Designing a minibinder against the GG-type lectin domain of CEMIP2

A phenylalanine in a loop near the start of the chain marked the site studied here, among other aromatic, aliphatic and charged residues. The target was the GG-type lectin domain of human CEMIP2, a cell surface hyaluronidase. Every structure and binding effect below was computed, not measured.

Target sequence: GSYTFEKDFSRGLNVRVIDQDTAKILESERFDTHEYRNESRRLQEFLRFQDPGRIVAIAVGDSAAKSLLQGTIQMIQERLGSELIQGLGYRQAWALVGVIDGGSTSCNESVRNYENHSSGGKALAQREFYTVDGQKFSVTAYSEWIEGVSLSGFRVEV

Starting 65-residue minibinder: QKSLREIAEMLLKALKKYLPDASPEEIGDAAQKVMNGTFSYDGMSPEDRERMEKALAEVEEELNQ

This is the structural model for those sequences.
Amino acid sequence: GSYTFEKDFSRGLNVRVIDQDTAKILESERFDTHEYRNESRRLQEFLRFQDPGRIVAIAVGDSAAKSLLQGTIQMIQERLGSELIQGLGYRQAWALVGVIDGGSTSCNESVRNYENHSSGGKALAQREFYTVDGQKFSVTAYSEWIEGVSLSGFRVEV
Amino acid sequence: QKSLREIAEMLLKALKKYLPDASPEEIGDAAQKVMNGTFSYDGMSPEDRERMEKALAEVEEELNQ
């Protein structure tokens, strides 16, 4: 057997889609773009069909670049306004919070290099939003290294 | 209740304790697999499997306190 600790992260690009009107998470997906080119294509299609105005949060778990296809990169740039995704490298932490078709000014993102097993680094992206009822909430995505362990996660806080 | 960071730190400490000859890279890679649910004993020597079992049992015990 194997031990498993239930977590919000998996290898590749971990994605949450949030309804701005209600602050509710509508979809939670993982795309292993490190290992499988088909997963990159699946992410591209996933983003292509998202409604304009959806909040999207993305965080790298472990590594996500090896099988990440150019078409997928372009979709992330075009629909979410990423300026950093083109340069994503092996085991590079990256986090993004953006709005579908909201342009580059709607996008918050960051990267952090894996430095070594004795130290860590954190890529964090956070944005604030208002629901249709005027309630302020925040969406956070993060990707972090702690002594060779990759953690990623998301928070929606009211 | 333990945060993911606290769980990772407990796991790393236990792996270092029971696998003292493993490099920091090997320790981190093993911890990563345990944390993300991809860890398997496949291909381990009986000795390394026993050490790993002890490390994981220690973490599980601490999480249940």
């Amino acid at each position: 057997g194997s031990y498993t600790f239930e977590k919000d992260f998996s290898r590749g690009l971990n994605v949450r889609v949030i309804d701005q009107d209600t602050a509710k998470i509508l979809e939670s997906e993982r795309f292993d773009t490190h290992e499988y080119r088909n997963e990159s294509r699946r992410l591209q299609e996933f983003l292509r069909f998202q409604d304009p105005g959806r909040i999207v949060a993305i965080a790298v778990g472990d590594s996500a670049a090896k099988s990440l296809l150019q078409g997928t990169i372009q979709m992330i740039q075009e629909r979410l306004g990423s300026e950093l995704i083109q340069g994503l490298g092996y085991r590079q932490a990256w986090a993004l919070v953006g709005v579908i078709d909201g342009g580059s000014t709607s996008c918050n993102e960051s990267v952090r290099n894996y430095e070594n097993h004795s130290s860590g680094g954190k890529a964090l992206a956070q944005r604030e939003f208002y629901t249709v009822d005027g309630q302020k909430f925040s969406v956070t995505a993060y990707s972090e290294w702690i002594e060779g362990v990759s953690l990623s996660g998301f928070r929606v806080e009211v | 209740q333990k945060s993911l960071r606290e769980i990772a730190e407990m796991l790393l400490k236990a792996l270092k304790k029971y696998l003292p000859d493993a490099s920091p890279e090997e320790i981190g890679d093993a911890a990563q697999k345990v944390m993300n649910g991809t860890f398997s004993y496949d291909g381990m020597s009986p000795e390394d499997r026993e050490r790993m079992e002890k490390a994981l049992a220690e973490v599980e015990e601490e999480l249940n306190q």

Each round mutated the working design, meaning the best binder so far, and was judged against it.

Round 1. Arg5Ile + Tyr41Asp + Val59Ile altered helix 1, a loop and helix 3 of the starting binder, which could not be placed reliably on the target. Introducing them lowered predicted binding. The mutant could not be placed either, so no contacts explained the loss, and it was dropped.

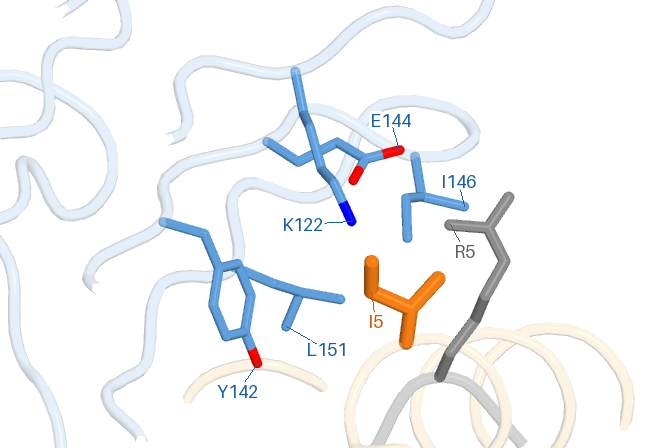
Arg5Ile, with the old side chain gray, the new one orange, and target residues including Glu144, Ile146 and Leu151 blue. Each close-up shows one of several predicted models, with close polar atoms joined by dashes; a bond that most other predictions lack is treated as absent in the text.

Round 2. Gln32Met replaced a helix 2 amide, its partners unknown, with a nonpolar thioether. It amounted to a downgrade in modelled binding and was discarded. Placement remained uncertain, although the position may have needed a polar group.

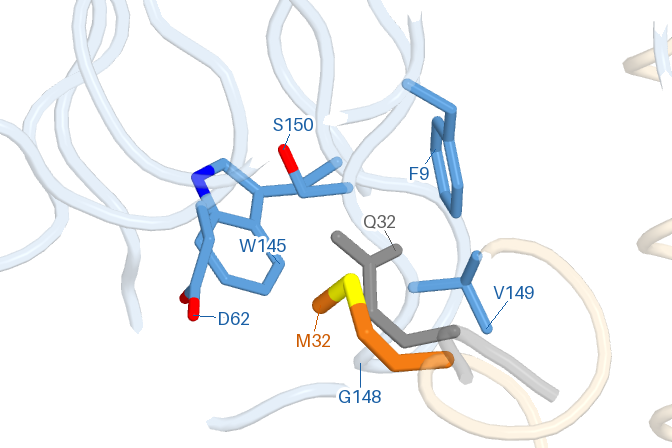
Gln32Met with target Asp62, Trp145, Val149 and Ser150.

Round 3. Asp29Glu lengthened a helix 2 acid that had no assignable contacts. Per the model, it slightly enhanced recognition of the target, and it was kept. The binder could now be placed, but Glu29 made no lasting contact that explained the gain.

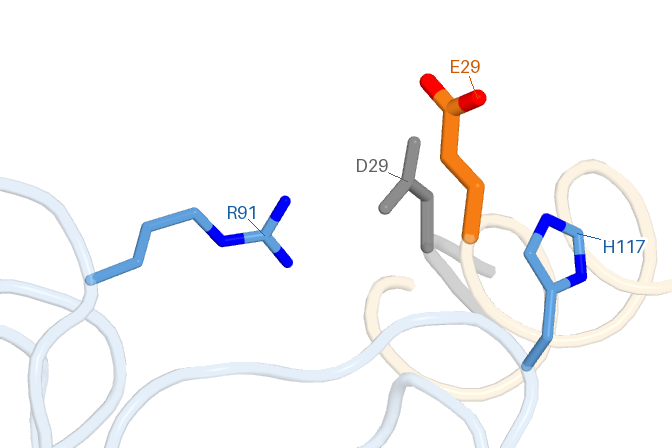
Asp29Glu with target Arg91 and His117.

Round 4. Here Gln32Asn was examined, shortening a side chain that lay against target Val149 and Ser150 and hydrogen-bonded to the latter's backbone. Predicted binding was enhanced, and the mutation was retained. Asn32 preserved that bond and added one to target Asp62, while binder Glu29 formed a salt bridge with target Arg91. The shorter amide probably fitted these polar partners better.

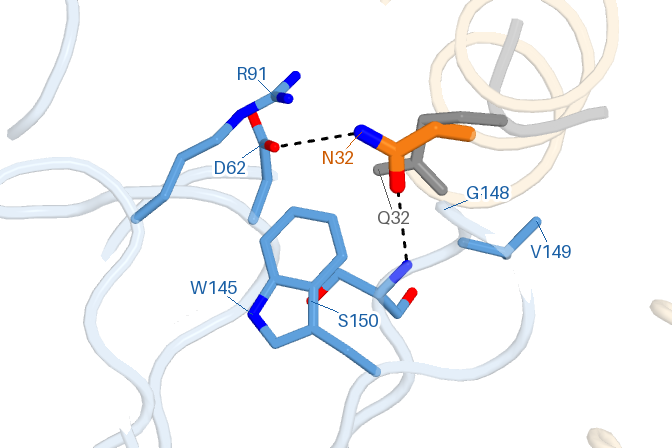
Gln32Asn with target Asp62, Arg91, Val149 and Ser150.

Round 5. Gly28Ala + Val59Ala changed a helix 2 glycine that grazed target Glu147, Gly148 and Val149, and a helix 3 valine with no persistent partner. Introducing the pair raised predicted binding, and both were carried forward. Ala28 rested on target Gly148, Ala59 met target Phe5, and binder Asn36 gained a backbone hydrogen bond with target Arg11. The new methyl at position 28 may have filled a gap or steadied the helix, but this round could not apportion credit.

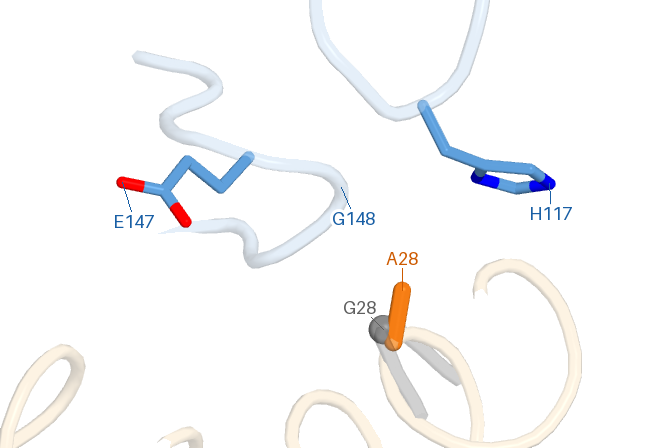
Gly28Ala with target His117, Glu147 and Gly148.

Round 6. Leu4Tyr replaced a helix 1 leucine lying against target Lys7, Phe9 and Leu151. It was best regarded as neutral for computed binding and was not adopted. Tyrosine kept those partners and hydrogen-bonded to the side chain and backbone of target Asp8, perhaps only repaying the cost of displacing water.

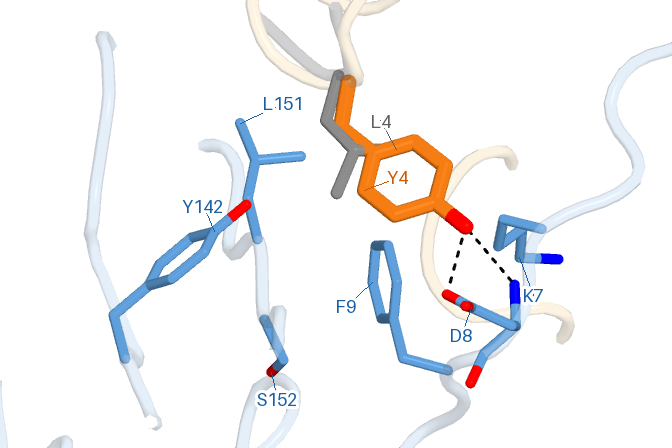
Leu4Tyr with target Lys7, Asp8, Phe9 and Leu151.

Round 7. Ala59Val restored valine where alanine touched target Phe5. Per the model, recognition was essentially unchanged, and Ala59 stayed. Valine reached the same ring, so either side chain served, pointing to Gly28Ala as the source of the gain in round 5.

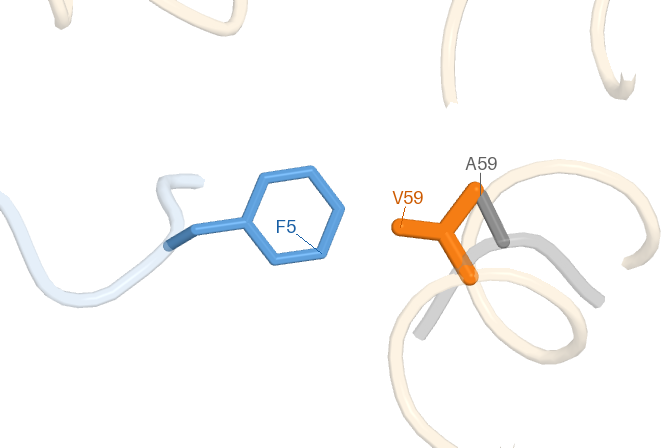
Ala59Val with target Phe5.

Round 8. Here Leu4Tyr + Glu9Ile + Tyr41Gly was examined. Leu4 touched target Lys7, Phe9 and Leu151, Glu9 in helix 1 sat near target Glu147, and the binder's loop residue Tyr41 had no regular partner. Predicted binding was enhanced, and all three entered the working design. Tyr4 again bonded to target Asp8, while Ile9 and Gly41 made no lasting contacts. Because tyrosine alone had been neutral, relief of repulsion between the glutamates was a plausible cause, though the loop change could also have contributed.

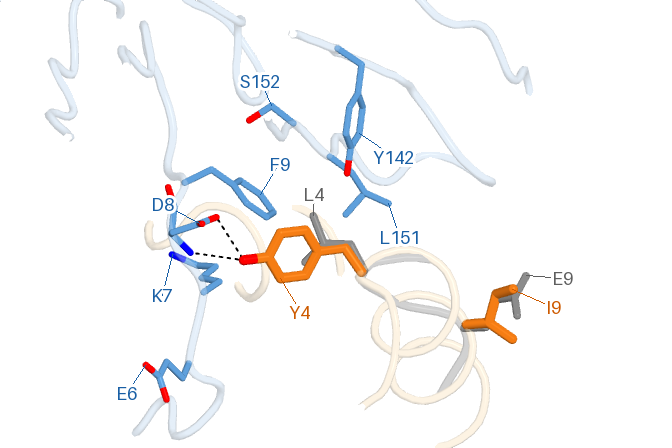
Leu4Tyr + Glu9Ile with target Lys7, Asp8, Phe9 and Leu151.

Round 9. Thr38Glu put an acid in place of a loop threonine resting on target Arg11. Introducing it sharply lowered predicted binding, and it was rejected. Glu38 did not pair with the arginine, the binder shifted, and Tyr4 lost its bonds to target Asp8. Threonine's compact fit apparently mattered more than a complementary charge.

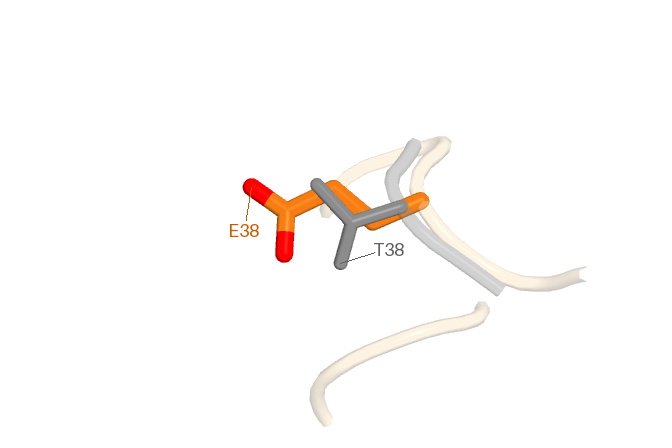
Thr38Glu, with the old binder laid onto the new pose and no target residue near enough to draw.

Round 10. Thr38Gly + Lys54Arg removed the same threonine from target Arg11 and exchanged a helix 3 lysine that lacked stable target contacts. The pair was a large downgrade in modelled binding and was dropped. Gly38 merely brushed target Tyr3, Arg54 found no partner, and binder Arg5 lost its salt bridge to target Glu144. Lost packing and a looser loop were likely causes, although neither mutation was isolated.

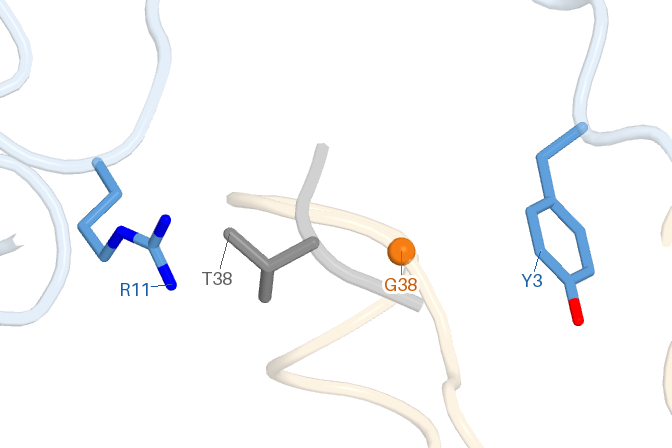
Thr38Gly with target Tyr3 and Arg11.

Round 11. Arg5Tyr + Met35Val changed the helix 1 arginine that paired with target Glu144 and lay across Ile146 and Leu151, plus a helix 2 methionine touching target Val149. Per the model, this probably impaired recognition, and neither mutation was kept. Tyr5 retained the nonpolar contacts without the salt bridge, while Val35 added contacts with target Lys7 and Phe9. Losing the charge pair may have outweighed those additions.

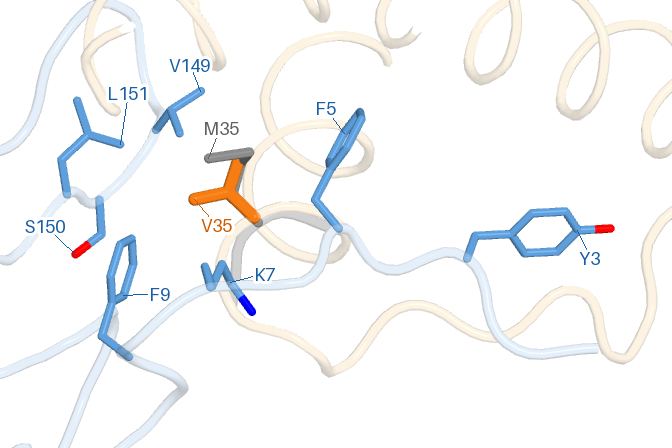
Met35Val with target Lys7, Phe9 and Val149.

Round 12. Here Gly37Tyr was examined, at a loop position that skimmed target Lys7. Predicted binding was greatly diminished, so glycine remained. The mutant had no reliable placement, suggesting that the loop lacked room for a ring or needed glycine's backbone freedom.

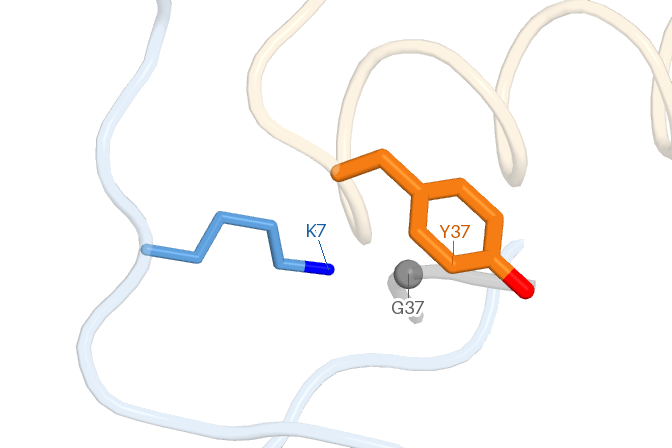
Gly37Tyr with target Lys7.

Round 13. Asn36Trp enlarged a helix 2 residue that touched target Arg11 and Asp62 and hydrogen-bonded to the backbones of target Arg11 and Ser150. Introducing it lowered expected binding severely, and it was discarded. Tryptophan spread onto target Phe9, Ser10 and Gly61 but lost the backbone bond to Arg11, and binder Tyr4 and Ala8 left target Leu151. Its bulk probably disturbed the neighboring fit.

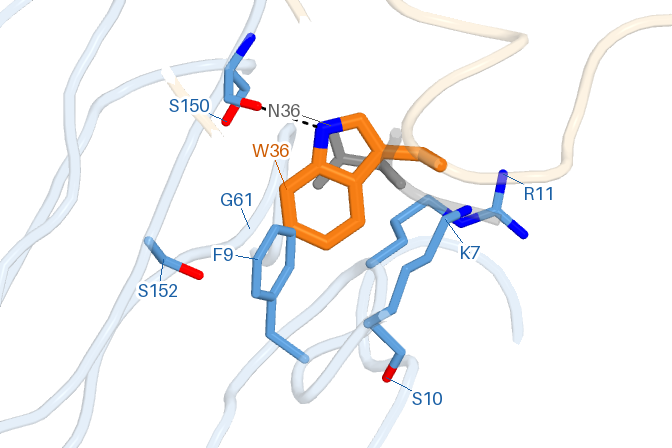
Asn36Trp with target Phe9, Ser10, Arg11, Gly61 and Ser150.

Round 14. Pro24Gln + Glu47Ser + Glu62Leu changed one residue in helix 2 and two in helix 3, none in sustained contact with the target. The set counted as neutral for predicted binding and was left out. Gln24 only grazed target His117 and the others stayed unengaged, which probably explained the tolerance.

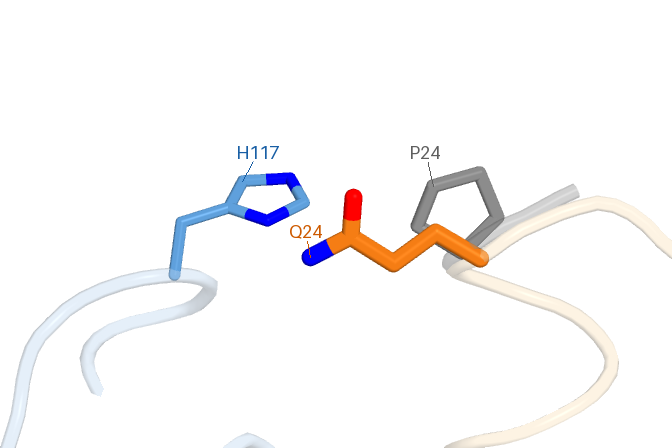
Pro24Gln with target His117.

Round 15. Asn32Tyr + Met35Asp replaced the amide bonded to target Asp62 and Ser150, and the methionine lying on target Val149. Per the model, recognition was badly impaired, and the pair was rejected. No dependable pose emerged. Crowding by the ring, an acid against a nonpolar surface, or both could have been responsible.

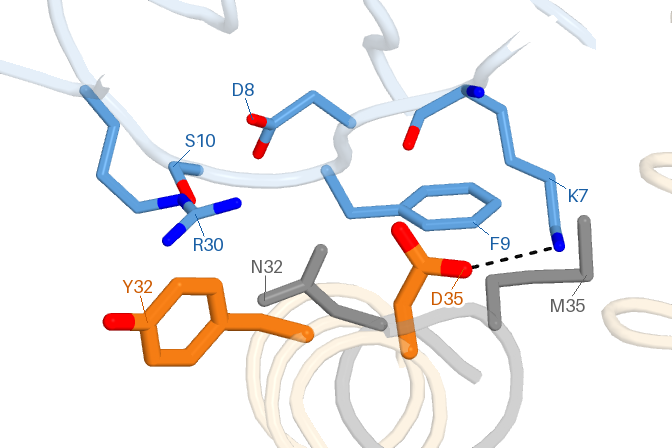
Asn32Tyr + Met35Asp, with the old binder laid onto the new pose, beside target Lys7, Asp8, Phe9, Ser10 and Arg30.

Round 16. Here Tyr4Phe was examined, removing the hydroxyl from the residue bonded to target Asp8. Computed binding was steeply diminished, and tyrosine stayed. Phe4 still touched target Lys7, Phe9 and Leu151 and reached Glu6, but the hydrogen bonds vanished. Since leucine had matched tyrosine in an earlier background, the hydroxyl may have been needed specifically to seat a ring here.

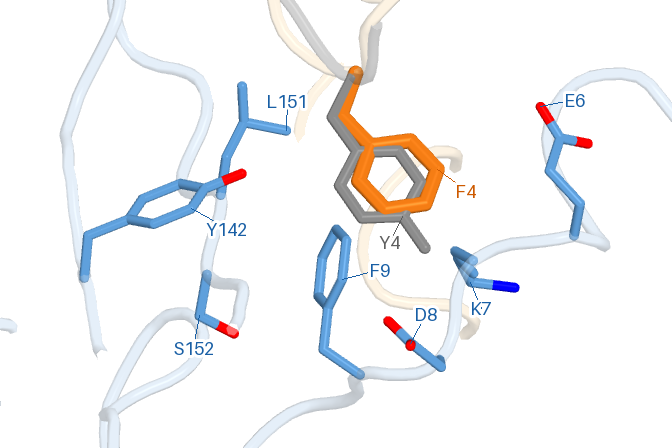
Tyr4Phe with target Glu6, Lys7, Asp8, Phe9 and Leu151.

Round 17. Pro24Gln + Thr38Gly + Glu58Arg altered the threonine on target Arg11 and unengaged residues in helices 2 and 3. Introducing them lowered predicted binding, and they were dropped. Gln24 brushed target His117, Gly38 and Arg58 had no firm partners, and binder Arg5 again lost its salt bridge. Thr38Gly, shared with round 10, was the likeliest cause, though never tested alone.

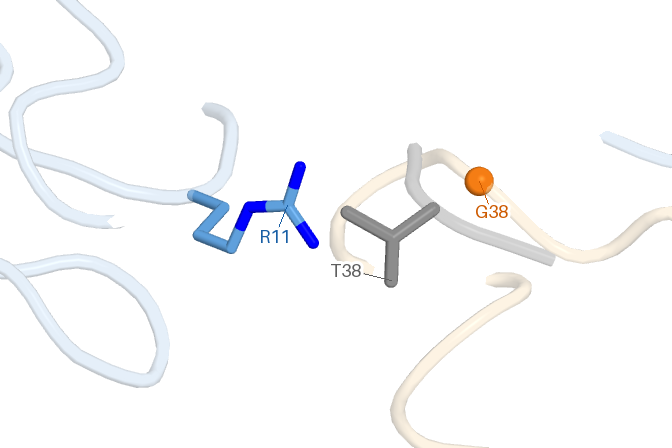
Thr38Gly with target Arg11.

The best design was the working design from round 8, predicted to bind far better than the start, with moderate confidence in its interface. It carried Leu4Tyr + Glu9Ile + Gly28Ala + Asp29Glu + Gln32Asn + Tyr41Gly + Val59Ala.

Final sequence: QKSYREIAIMLLKALKKYLPDASPEEIAEAANKVMNGTFSGDGMSPEDRERMEKALAEAEEELNQ

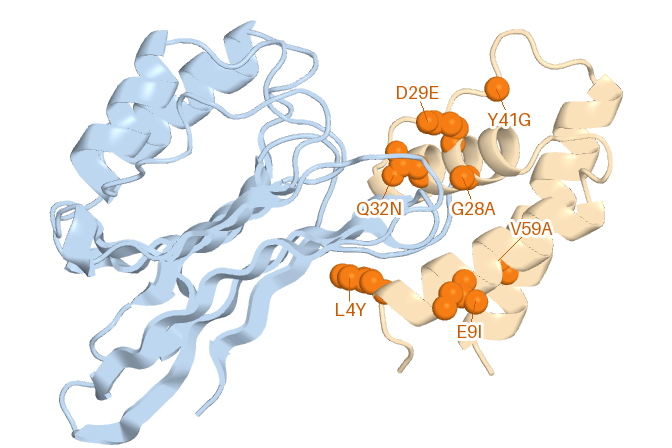
The final complex, with the target pale blue, the binder pale orange, and side chains that differ from the start as orange spheres.

The predictions favored a binder that covered two nonpolar patches. Binder Ile7, Leu11, Val34, Ala59 and Leu63 gathered around target Phe5, with valine also acceptable at position 59, while binder Ala8, Leu12 and Met35 covered target Val149. Nearby, a small alanine at position 28 suited target Gly148.

Around these patches, the model preferred well-fitted polar groups: Tyr4 for target Asp8, Arg5 for target Glu144, Glu29 for target Arg91 and His117, and short amides at positions 32 and 36 for target Asp62, Ser150 and Arg11. In the binder's loop, it favored keeping Gly37 and Thr38. The predictions argued against bulky rings at positions 36 and 37, a ring without a hydroxyl at 4, and methionine at 32. Less certainly, because the mutations came in groups, they also disfavored a ring at 32 and acids at 9 and 35.